Our target was a DUF3127 domain-containing protein from Prevotella sp. P2-180. The site spanned a stretch of strands carrying acidic and hydrophobic side chains, a loop, and a little helix.

Here is the target sequence: MQVIAKIEKWAQQPDVQTQNGMTSKAQVVLRFPGGRNAEGFVGTVFGAVAGKPLAVGTIVVADVHFATHEYDGKVYQDVNIFDLMPLKSPQQ

We began with this antibody Fv: VH: QVQLQQSGPGLVKPSQTLSLTCTVAGGSISSSISYWSWIRQPAGKGLEWIGRIRKSGLARYNPSLKSRVTISVDTSKNQFSLRLSSVTAEDTAVYYCARLVIDYEEYYFGMDVWGKGTTVTVSS VL: AIRMTQSPSSLSASVGDRVTITCQASQDIKNYLNWYQQKPGKAPKLLIYVASNLHTGVPSRFSGSGFGTDFTFTISSLQPEDIATYYCQQLFDYPYTFGQGTKLEIK

Structure prediction before any mutation:
């Protein structure tokens, strides 16, 4: 799903070890338009997006996947961000 | 296994719009780790990345083509499409659709499934 | 856009030879680099992903290495079926550019 939001904050996280090597991981707080108390959410980015963070205050189109999973009897929300595209004039 | 089935005309007149469609078989276009891509190759030349689209409809394009290219996705038909406007002889090439997978949990990045290609000739 | 430069543009080698192809990025791409093989009239085929990992079903004579800007693709013992054009591709930043290709022929 696409959302338009402002990058409010980056939260540093350790690199993730995988079977095939290390990748970067970060959390980003995205704030919807709407002033001081606008809605927001936290998403997780990996790889090049995490290793090359856009500046705080950048307006983006975020490509977000909302998923759930269960672990140890608890339900978790996954909010994965697959692209953060700086907002420019729309591509026609 | 996932397969990509290309369709569209092989002959296009100058100044017209090239339109190609790629159908995903044996898998879902709604895969969260998939980037549905178009690549072209003029005869005897190298590969040029055209762009890609996600199931969300968010597209990224090669800046060299950005003013003329549109990629779209139709999740209900399991298809994605390429439109290239105002074509010239320089747009004559083999056009490929491909699946790029970027799976950060398995640390796997690859264009691992390709269509067979569509030879497009721009000629009057 | 990140420029990918392959060397050499073409080469000829004998069966059994060690073949080395290089790819240089115009900026740091870490290890976000893939290698593809393309035989005449066919679509490209993924050989190596993330600089050094062998894709499923790819013979062990193929290998890759590198990090940052300089990458190497090696065929340890060239076989007749390895006649193809080889491409690198960076997946670090859009547009996801390919190298210009290296045409490999048997002497």
């Amino acid at each position: 799903m696409q959302v338009i939001a402002k990058i409010e904050k980056w939260a540093q996280q350790p690199d993730v070890q995988t079977q095939n090597g290390m990748t970067s991981k970060a959390q980003v707080v995205l704030r919807f338009p709407g002033g001081r108390n606008a809605e927001g959410f936290v998403g997780t980015v990996f790889g090049a997006v995490a290793g090359k963070p856009l500046a705080v205050g950048t307006i983006v189109v975020a490509d977000v996947h909302f998923a759930t999973h269960e672990y140890d009897g608890k339900v978790y929300q996954d909010v994965n961000i697959f692209d953060l595209m700086p907002l420019k004039s729309p591509q026609q | 296994q996932v397969q990509l089935q290309q369709s569209g005309p092989g002959l296009v007149k100058p100044s017209q719009t090239l339109s190609l469609t790629c159908t995903v078989a044996g898998g879902s276009i709604s895969s969260s780790i998939s980037y549905w891509s178009w690549i072209r190759q003029p005869a005897g030349k190298g590969l040029e990345w055209i762009g890609r689209i996600r199931k969300s409809g968010l597209a990224r394009y090669n800046p060299s083509l950005k003013s003329r290219v549109t990629i779209s996705v139709d999740t209900s038909k399991n298809q994605f499409s390429l439109r290239l406007s105002s074509v010239t002889a320089e747009d004559t090439a083999v056009y490929y659709c491909a699946r790029l997978v970027i799976d950060y949990e398995e640390y796997y990045f690859g264009m691992d499934v390709w269509g067979k290609g569509t030879t497009v000739t721009v000629s009057s | 856009a990140i420029r990918m430069t392959q060397s050499p543009s073409s080469l000829s080698a004998s069966v059994g030879d060690r073949v080395t192809i290089t790819c240089q990025a115009s900026q740091d791409i870490k290890n976000y680099l893939n290698w593809y093989q393309q035989k005449p009239g066919k679509a490209p085929k993924l050989l190596i992903y993330v600089a050094s990992n062998l894709h499923t079903g790819v013979p062990s004579r193929f290998s890759g290495s590198g990090f940052g800007t300089d990458f190497t693709f090696t065929i340890s013992s060239l076989q007749p079926e390895d006649i193809a054009t080889y491409y690198c591709q960076q997946l670090f930043d859009y547009p996801y550019t390919f190298g210009q290709g290296t045409k490999l022929e048997i002497k």

Numbering runs sequentially along each chain and follows no antibody scheme. Every structure was generated computationally, and every effect on binding was predicted from those models rather than measured.

At the start, heavy-chain CDR-H2 lay against the strands, pairing arginines with target D63 and D83. CDR-H3 reached target F46 and the loop from T18 to T23, while the light chain met target N20, G47, A48 and K52.

## Round 1: position 105

With heavy-chain E105→K, predicted binding improved over the starting design. Both side chains at this CDR-H3 position only grazed target T18, so direct contacts did not explain the gain. Reversing a charge in an acidic CDR may have helped electrostatically. This became the running best.

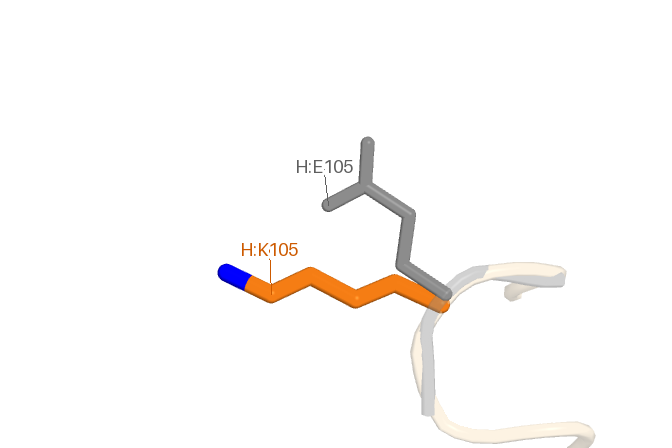
Heavy-chain E105→K, with the old side chain gray and the new one orange; target residues, blue in close-ups, are too distant to appear here. Only one of the repeated predictions is pictured each time, with dashes for its possible hydrogen bonds; the discussion ignores those that don't recur across predictions.

## Round 2: position 56

The predicted affinity conferred by heavy-chain S56→K fell far short of the running best. The serine had rested against target M1 and hydrogen-bonded to D63 and, through its backbone, to Q2. The lysine variant could not be placed reliably. Lysine near an aspartate sounds attractive, but this spot probably lacked room for it.

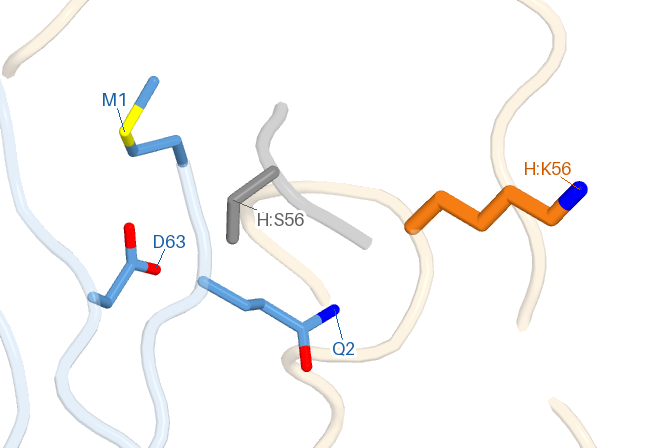
Heavy-chain S56→K, laid onto the earlier pose beside target M1, Q2 and D63.

## Round 3: position 106

From heavy-chain E106→S, essentially no effect on affinity was expected. In the running best, the glutamate hydrogen-bonded to target Q19 and, through its backbone, to N20. Serine held no lasting contact, suggesting that those bonds were worth little. We kept glutamate.

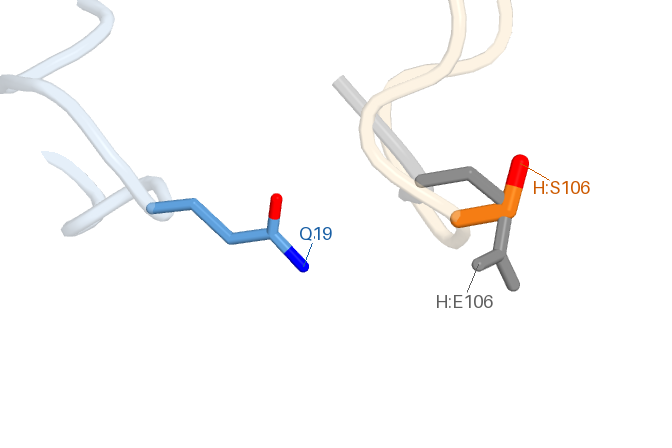
Heavy-chain E106→S beside target Q19.

## Round 4: position 106

With heavy-chain E106→T, predicted binding stayed about level with the running best. Threonine kept the backbone bond to target N20, which needs no particular side chain, and lost the bond to Q19. The change was not adopted.

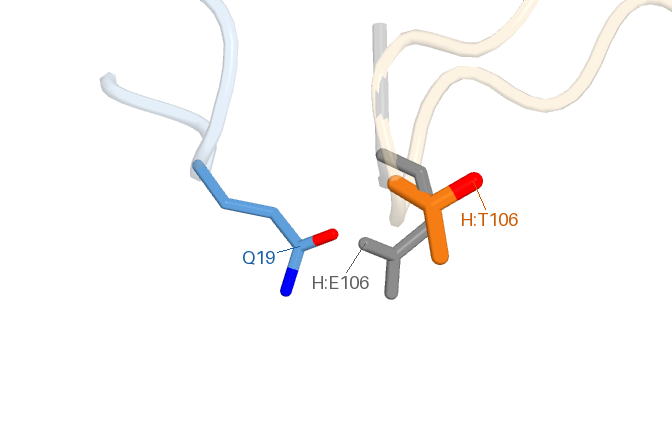
Heavy-chain E106→T beside target Q19.

## Round 5: positions 60, 106 and 50

The modelled affinity conferred by heavy-chain R60→E and E106→Y with light-chain V50→P trailed the running best by a wide margin. Heavy-chain R60 had formed a salt bridge with target D83, hydrogen-bonded to the L84 backbone and leaned on M85. Heavy-chain E106 had its two loop bonds, and light-chain V50 merely brushed target N20. No dependable pose emerged. Repulsion between the new glutamate and target D83 was a plausible cause, though the three changes came together.

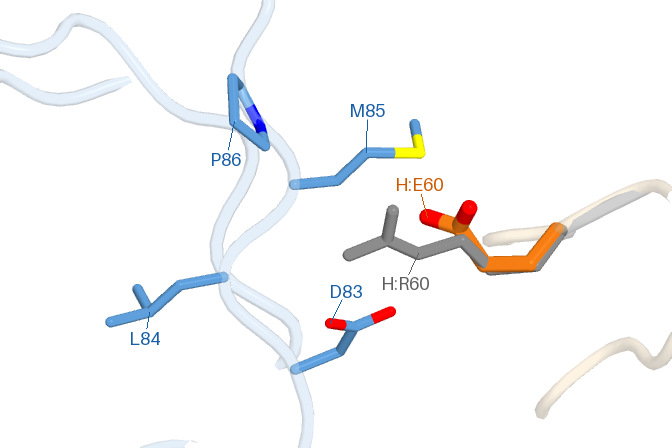
Heavy-chain R60→E, laid onto the earlier pose beside target D83, L84, M85 and P86.

## Round 6: position 104

The computed effect of heavy-chain Y104→V on affinity was strongly detrimental. The tyrosine had nestled against target F46, and with valine the binding geometry became uncertain. A short, branched side chain presumably could not replace the ring's reach and surface.

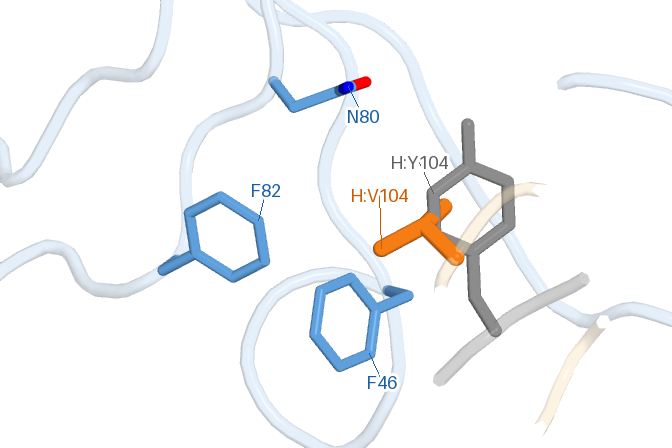
Heavy-chain Y104→V with target F46, N80 and F82.

## Round 7: positions 54, 30 and 50

With heavy-chain R54→H and light-chain K30→R and V50→I, predicted binding deteriorated sharply. Heavy-chain R54 had lain against target F82 and made a salt bridge with D63, whereas the light-chain pair only skimmed target S24, G51 and N20. The new contacts could not be established. Histidine is shorter than arginine and mostly neutral, making a lost salt bridge the leading suspect.

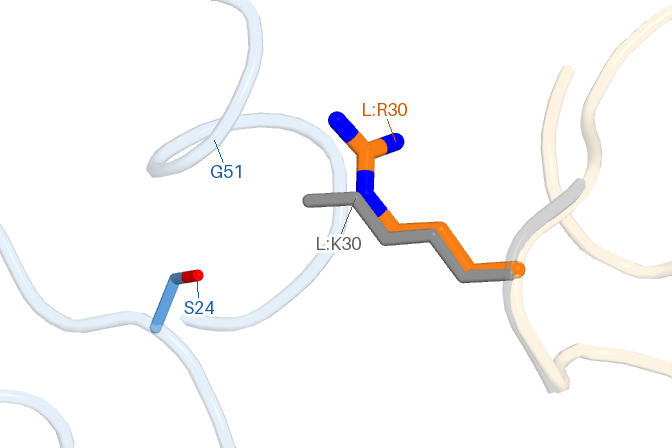
Light-chain K30→R, laid onto the earlier pose beside target S24 and G51.

## Round 8: position 106

The predicted affinity conferred by heavy-chain E106→N roughly equalled that of the running best. Asparagine retained neither bond to target Q19 and N20, and light-chain Y49 also lost its hydrogen bond to N20. Perhaps water satisfied these polar groups about as well. The running best stood.

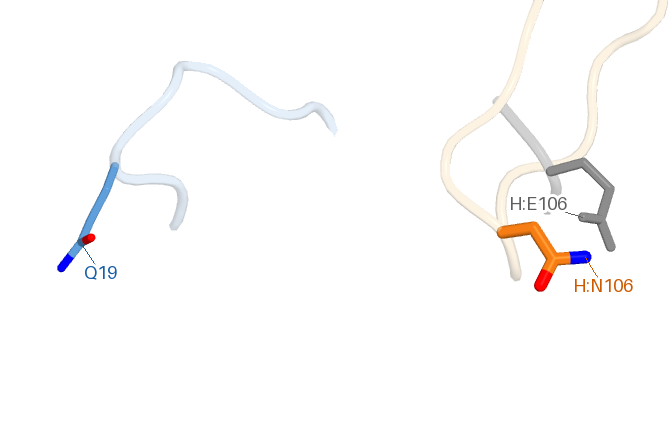
Heavy-chain E106→N beside target Q19.

## Round 9: positions 54, 55 and 105

Together, heavy-chain R54→Y, K55→Y and K105→E had a severely detrimental predicted effect on affinity, and the complex had no trustworthy arrangement. Both lysines had been peripheral, near target H65 and T18, but tyrosine could not reproduce the arginine's salt bridge to D63. The set also undid round 1, and removing three positive charges probably suited the acidic strands poorly.

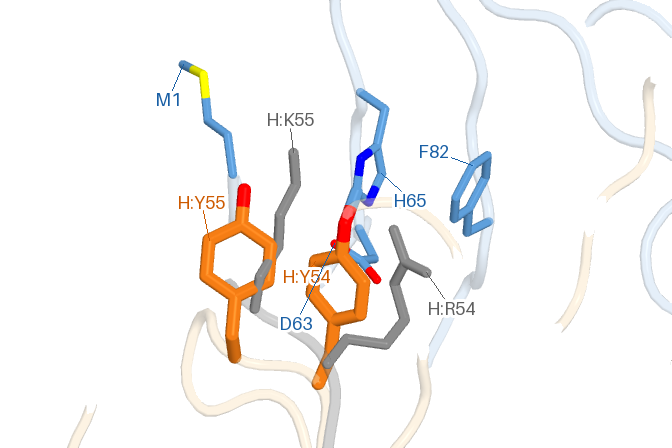
Heavy-chain R54→Y and K55→Y with target M1, D63, H65 and F82.

## Round 10: position 58

With heavy-chain L58→F, modelled binding dropped far below the running best. Leucine had been tucked among target Q2, V61, D63, D83 and M85, while the variant's placement was unresolved. Phenylalanine is hydrophobic too, so the likely trouble was its larger, rigid shape.

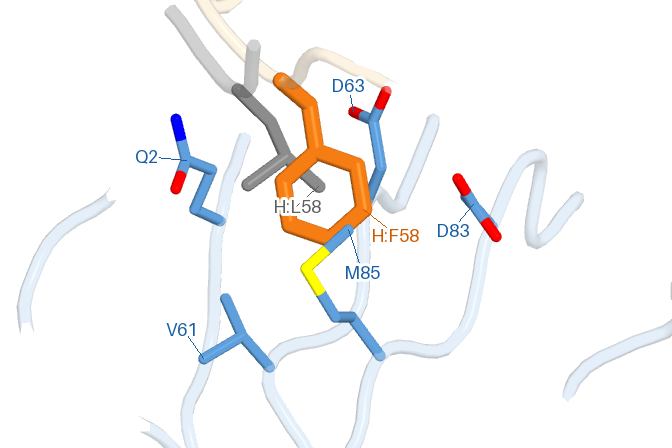
Heavy-chain L58→F among target Q2, V61, D63, D83 and M85.

## Round 11: positions 57, 59 and 107

The expected affinity with heavy-chain G57→D, A59→L and Y107→R lagged far behind the running best. The tyrosine had covered target T18 and N20 through T23, hydrogen-bonding to the M22 backbone. The glycine and alanine scarcely reached target Q2 and M85, but they flanked heavy-chain L58, and enlarging them might have distorted CDR-H2. Without a reliable pose or separate tests, the cause stayed open.

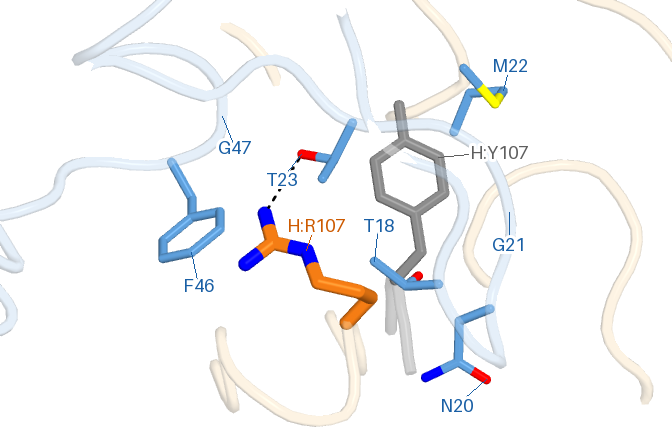
Heavy-chain Y107→R with target T18, N20 through T23, F46 and G47.

## Round 12: positions 35, 54 and 49

The predicted effect of heavy-chain Y35→G and R54→K with light-chain Y49→M was a large loss of affinity. The original residues had bonded to the target's F82 backbone, D63 and N20, respectively, and the variant could not be positioned with confidence. Lysine preserved the charge but not arginine's flat, hydrogen-bonding tip, and both tyrosines were gone. Any of these could have mattered.

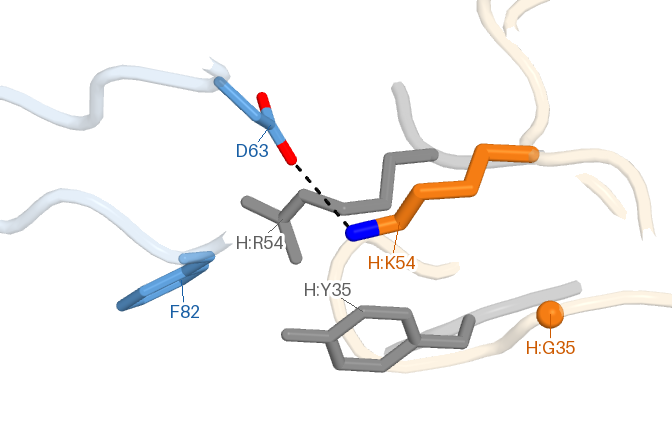
Heavy-chain R54→K and Y35→G with target D63 and F82.

## Round 13: position 60

With heavy-chain R60→N, predicted binding deteriorated greatly, and no convincing pose was found. Here the arginine was changed alone. Short, neutral asparagine could not form its salt bridge to target D83, and probably could not reach L84 and M85 either.

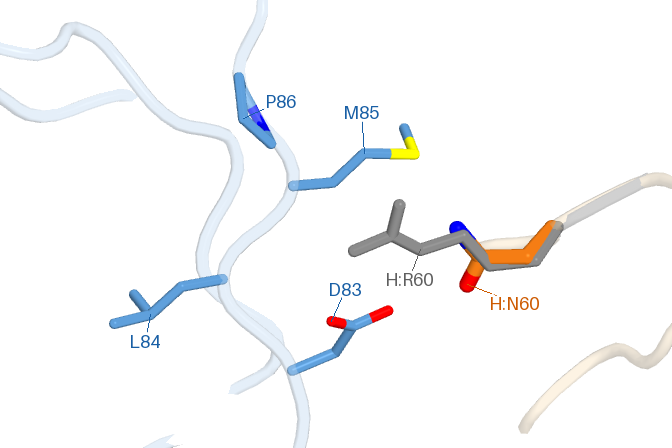
Heavy-chain R60→N, laid onto the earlier pose beside target D83, L84, M85 and P86.

## Round 14: position 106

The computed affinity conferred by heavy-chain E106→Q about matched the running best. Despite resembling glutamate in shape, glutamine did not maintain the bonds to target Q19 and N20. Neither they nor the charge seemed important, and glutamate stayed.

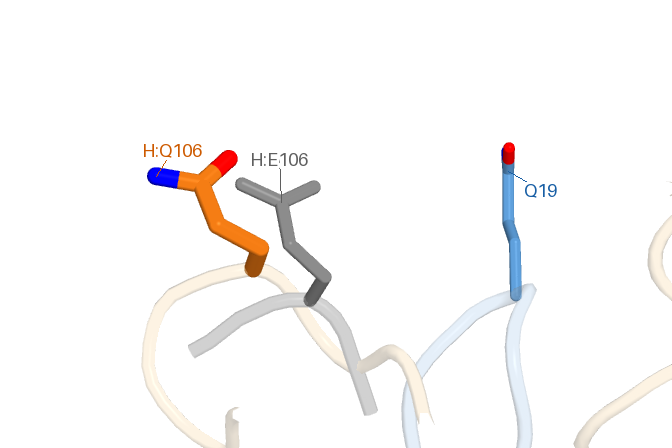
Heavy-chain E106→Q beside target Q19.

## Round 15: position 60

The expected effect of heavy-chain R60→P on affinity was heavily detrimental, leaving the pose in doubt. Proline may have strained the backbone, but since asparagine had also fared badly, the simpler reading was the loss of arginine's hold on target D83, L84 and M85.

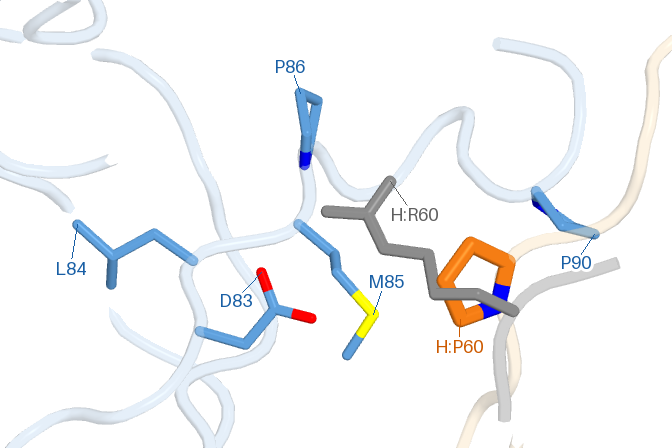
Heavy-chain R60→P with target D83, L84, M85, P86 and P90.

## Round 16: position 107

With heavy-chain Y107→S, predicted binding improved on the running best. Serine still touched target T18 and N20 but gave up G21, M22 and T23, including the hydrogen bond to the M22 backbone. Light-chain F92 also lost contact with target A48. These losses did not explain a gain, although the bulky ring may have crowded the loop. We carried the serine forward.

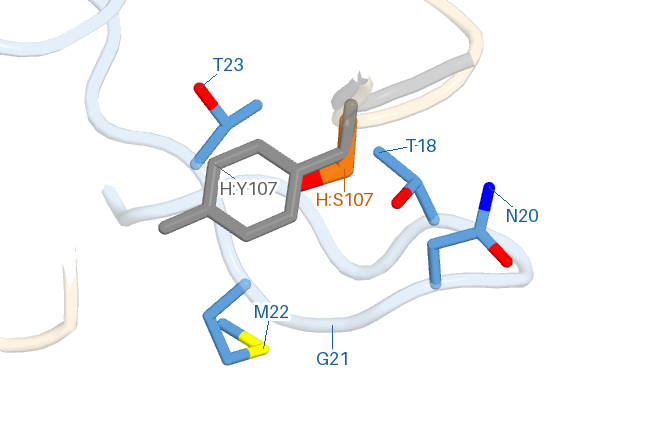
Heavy-chain Y107→S with target T18 and N20 through T23.

## Round 17: positions 32, 108 and 31

The predicted affinity conferred by heavy-chain S32→M and Y108→R with light-chain N31→R exceeded that of the running best. Where serine had touched only target H65, the longer, hydrophobic methionine also reached F82. Light-chain N31 had hardly met target M22, but arginine hydrogen-bonded to the backbones of N20 and M22. Heavy-chain position 108 went from no stable contact to a glancing one with target N20.

Elsewhere, light-chain F92 regained target A48, heavy-chain S56 left target M1, and light-chain N53 lost a hydrogen bond to the target's N20 backbone. The added packing and bonds may both have helped, but no change was isolated. All three were kept.

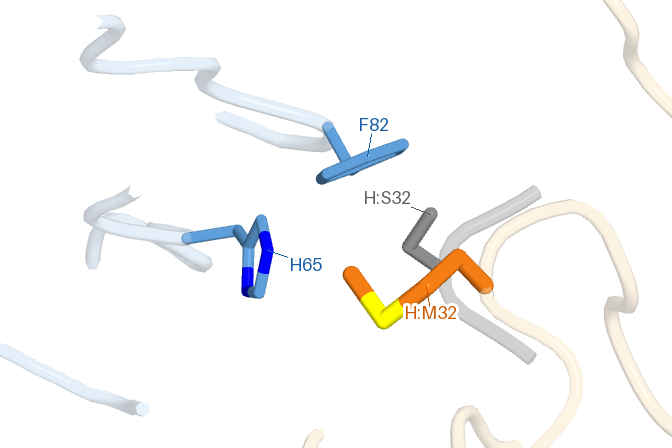
Heavy-chain S32→M with target H65 and F82.

## Round 18: positions 54, 60 and 107

The modelled effect of heavy-chain R54→W, R60→A and S107→T on affinity was deeply detrimental, with no credible pose. By now the serine only grazed target N20, so removing the salt bridges to both D63 and D83 was the likelier cause.

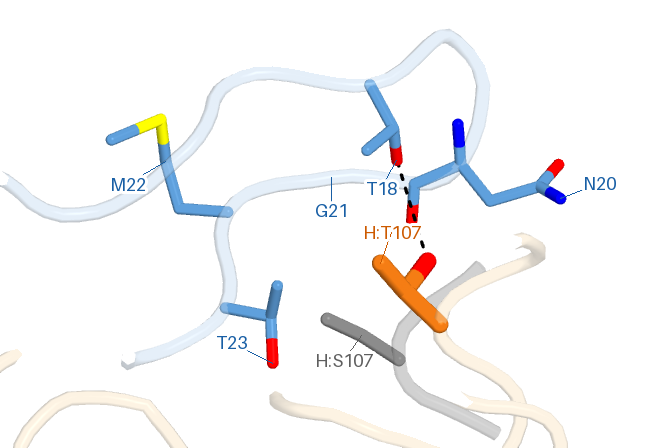
Heavy-chain S107→T with target T18 and N20 through T23.

## The resulting design

The overall best came from round 17, carrying heavy-chain S32→M, E105→K, Y107→S and Y108→R, plus light-chain N31→R. Its predicted binding was far better than at the start, and its interface was modelled with confidence.

Here is its sequence: VH: QVQLQQSGPGLVKPSQTLSLTCTVAGGSISSMISYWSWIRQPAGKGLEWIGRIRKSGLARYNPSLKSRVTISVDTSKNQFSLRLSSVTAEDTAVYYCARLVIDYKESRFGMDVWGKGTTVTVSS VL: AIRMTQSPSSLSASVGDRVTITCQASQDIKRYLNWYQQKPGKAPKLLIYVASNLHTGVPSRFSGSGFGTDFTFTISSLQPEDIATYYCQQLFDYPYTFGQGTKLEIK

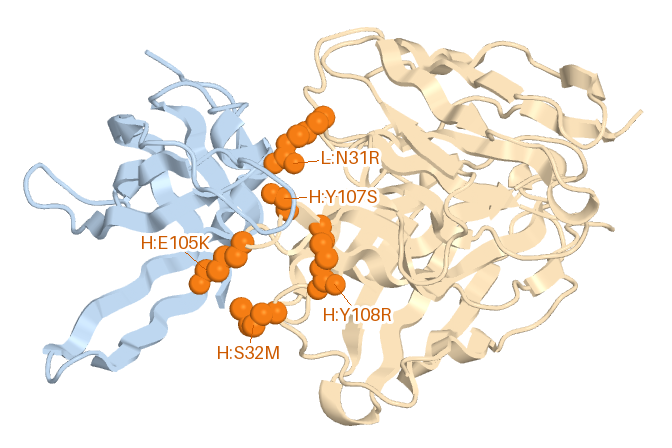
The whole final complex, with the target pale blue, the binder pale orange and side chains that differ from the start as orange spheres.

So what did this target want? Against the strands, the predictions favored heavy-chain arginine at 60 for target D83, leucine at 58 and a small serine at 56, along with tyrosine at 104 for target F46. Every single change tried at those positions was very costly. Heavy-chain R52, R54 and Y35 also bonded to the strands, though the first was never varied and the others never alone. Light-chain Y32, F92 and D93, also unvaried, covered target G47, A48 and K52.

There was more freedom near the target loop. Heavy-chain 106 tolerated several polar side chains, 105 favored lysine over glutamate, and 107 favored serine over tyrosine. Heavy-chain M32 and R108 and light-chain R31 were favored as a group. What the predictions argued against was adding bulk at heavy-chain 56 or 58, shrinking the side chain at 104, or stripping away the arginines that faced the target's aspartates.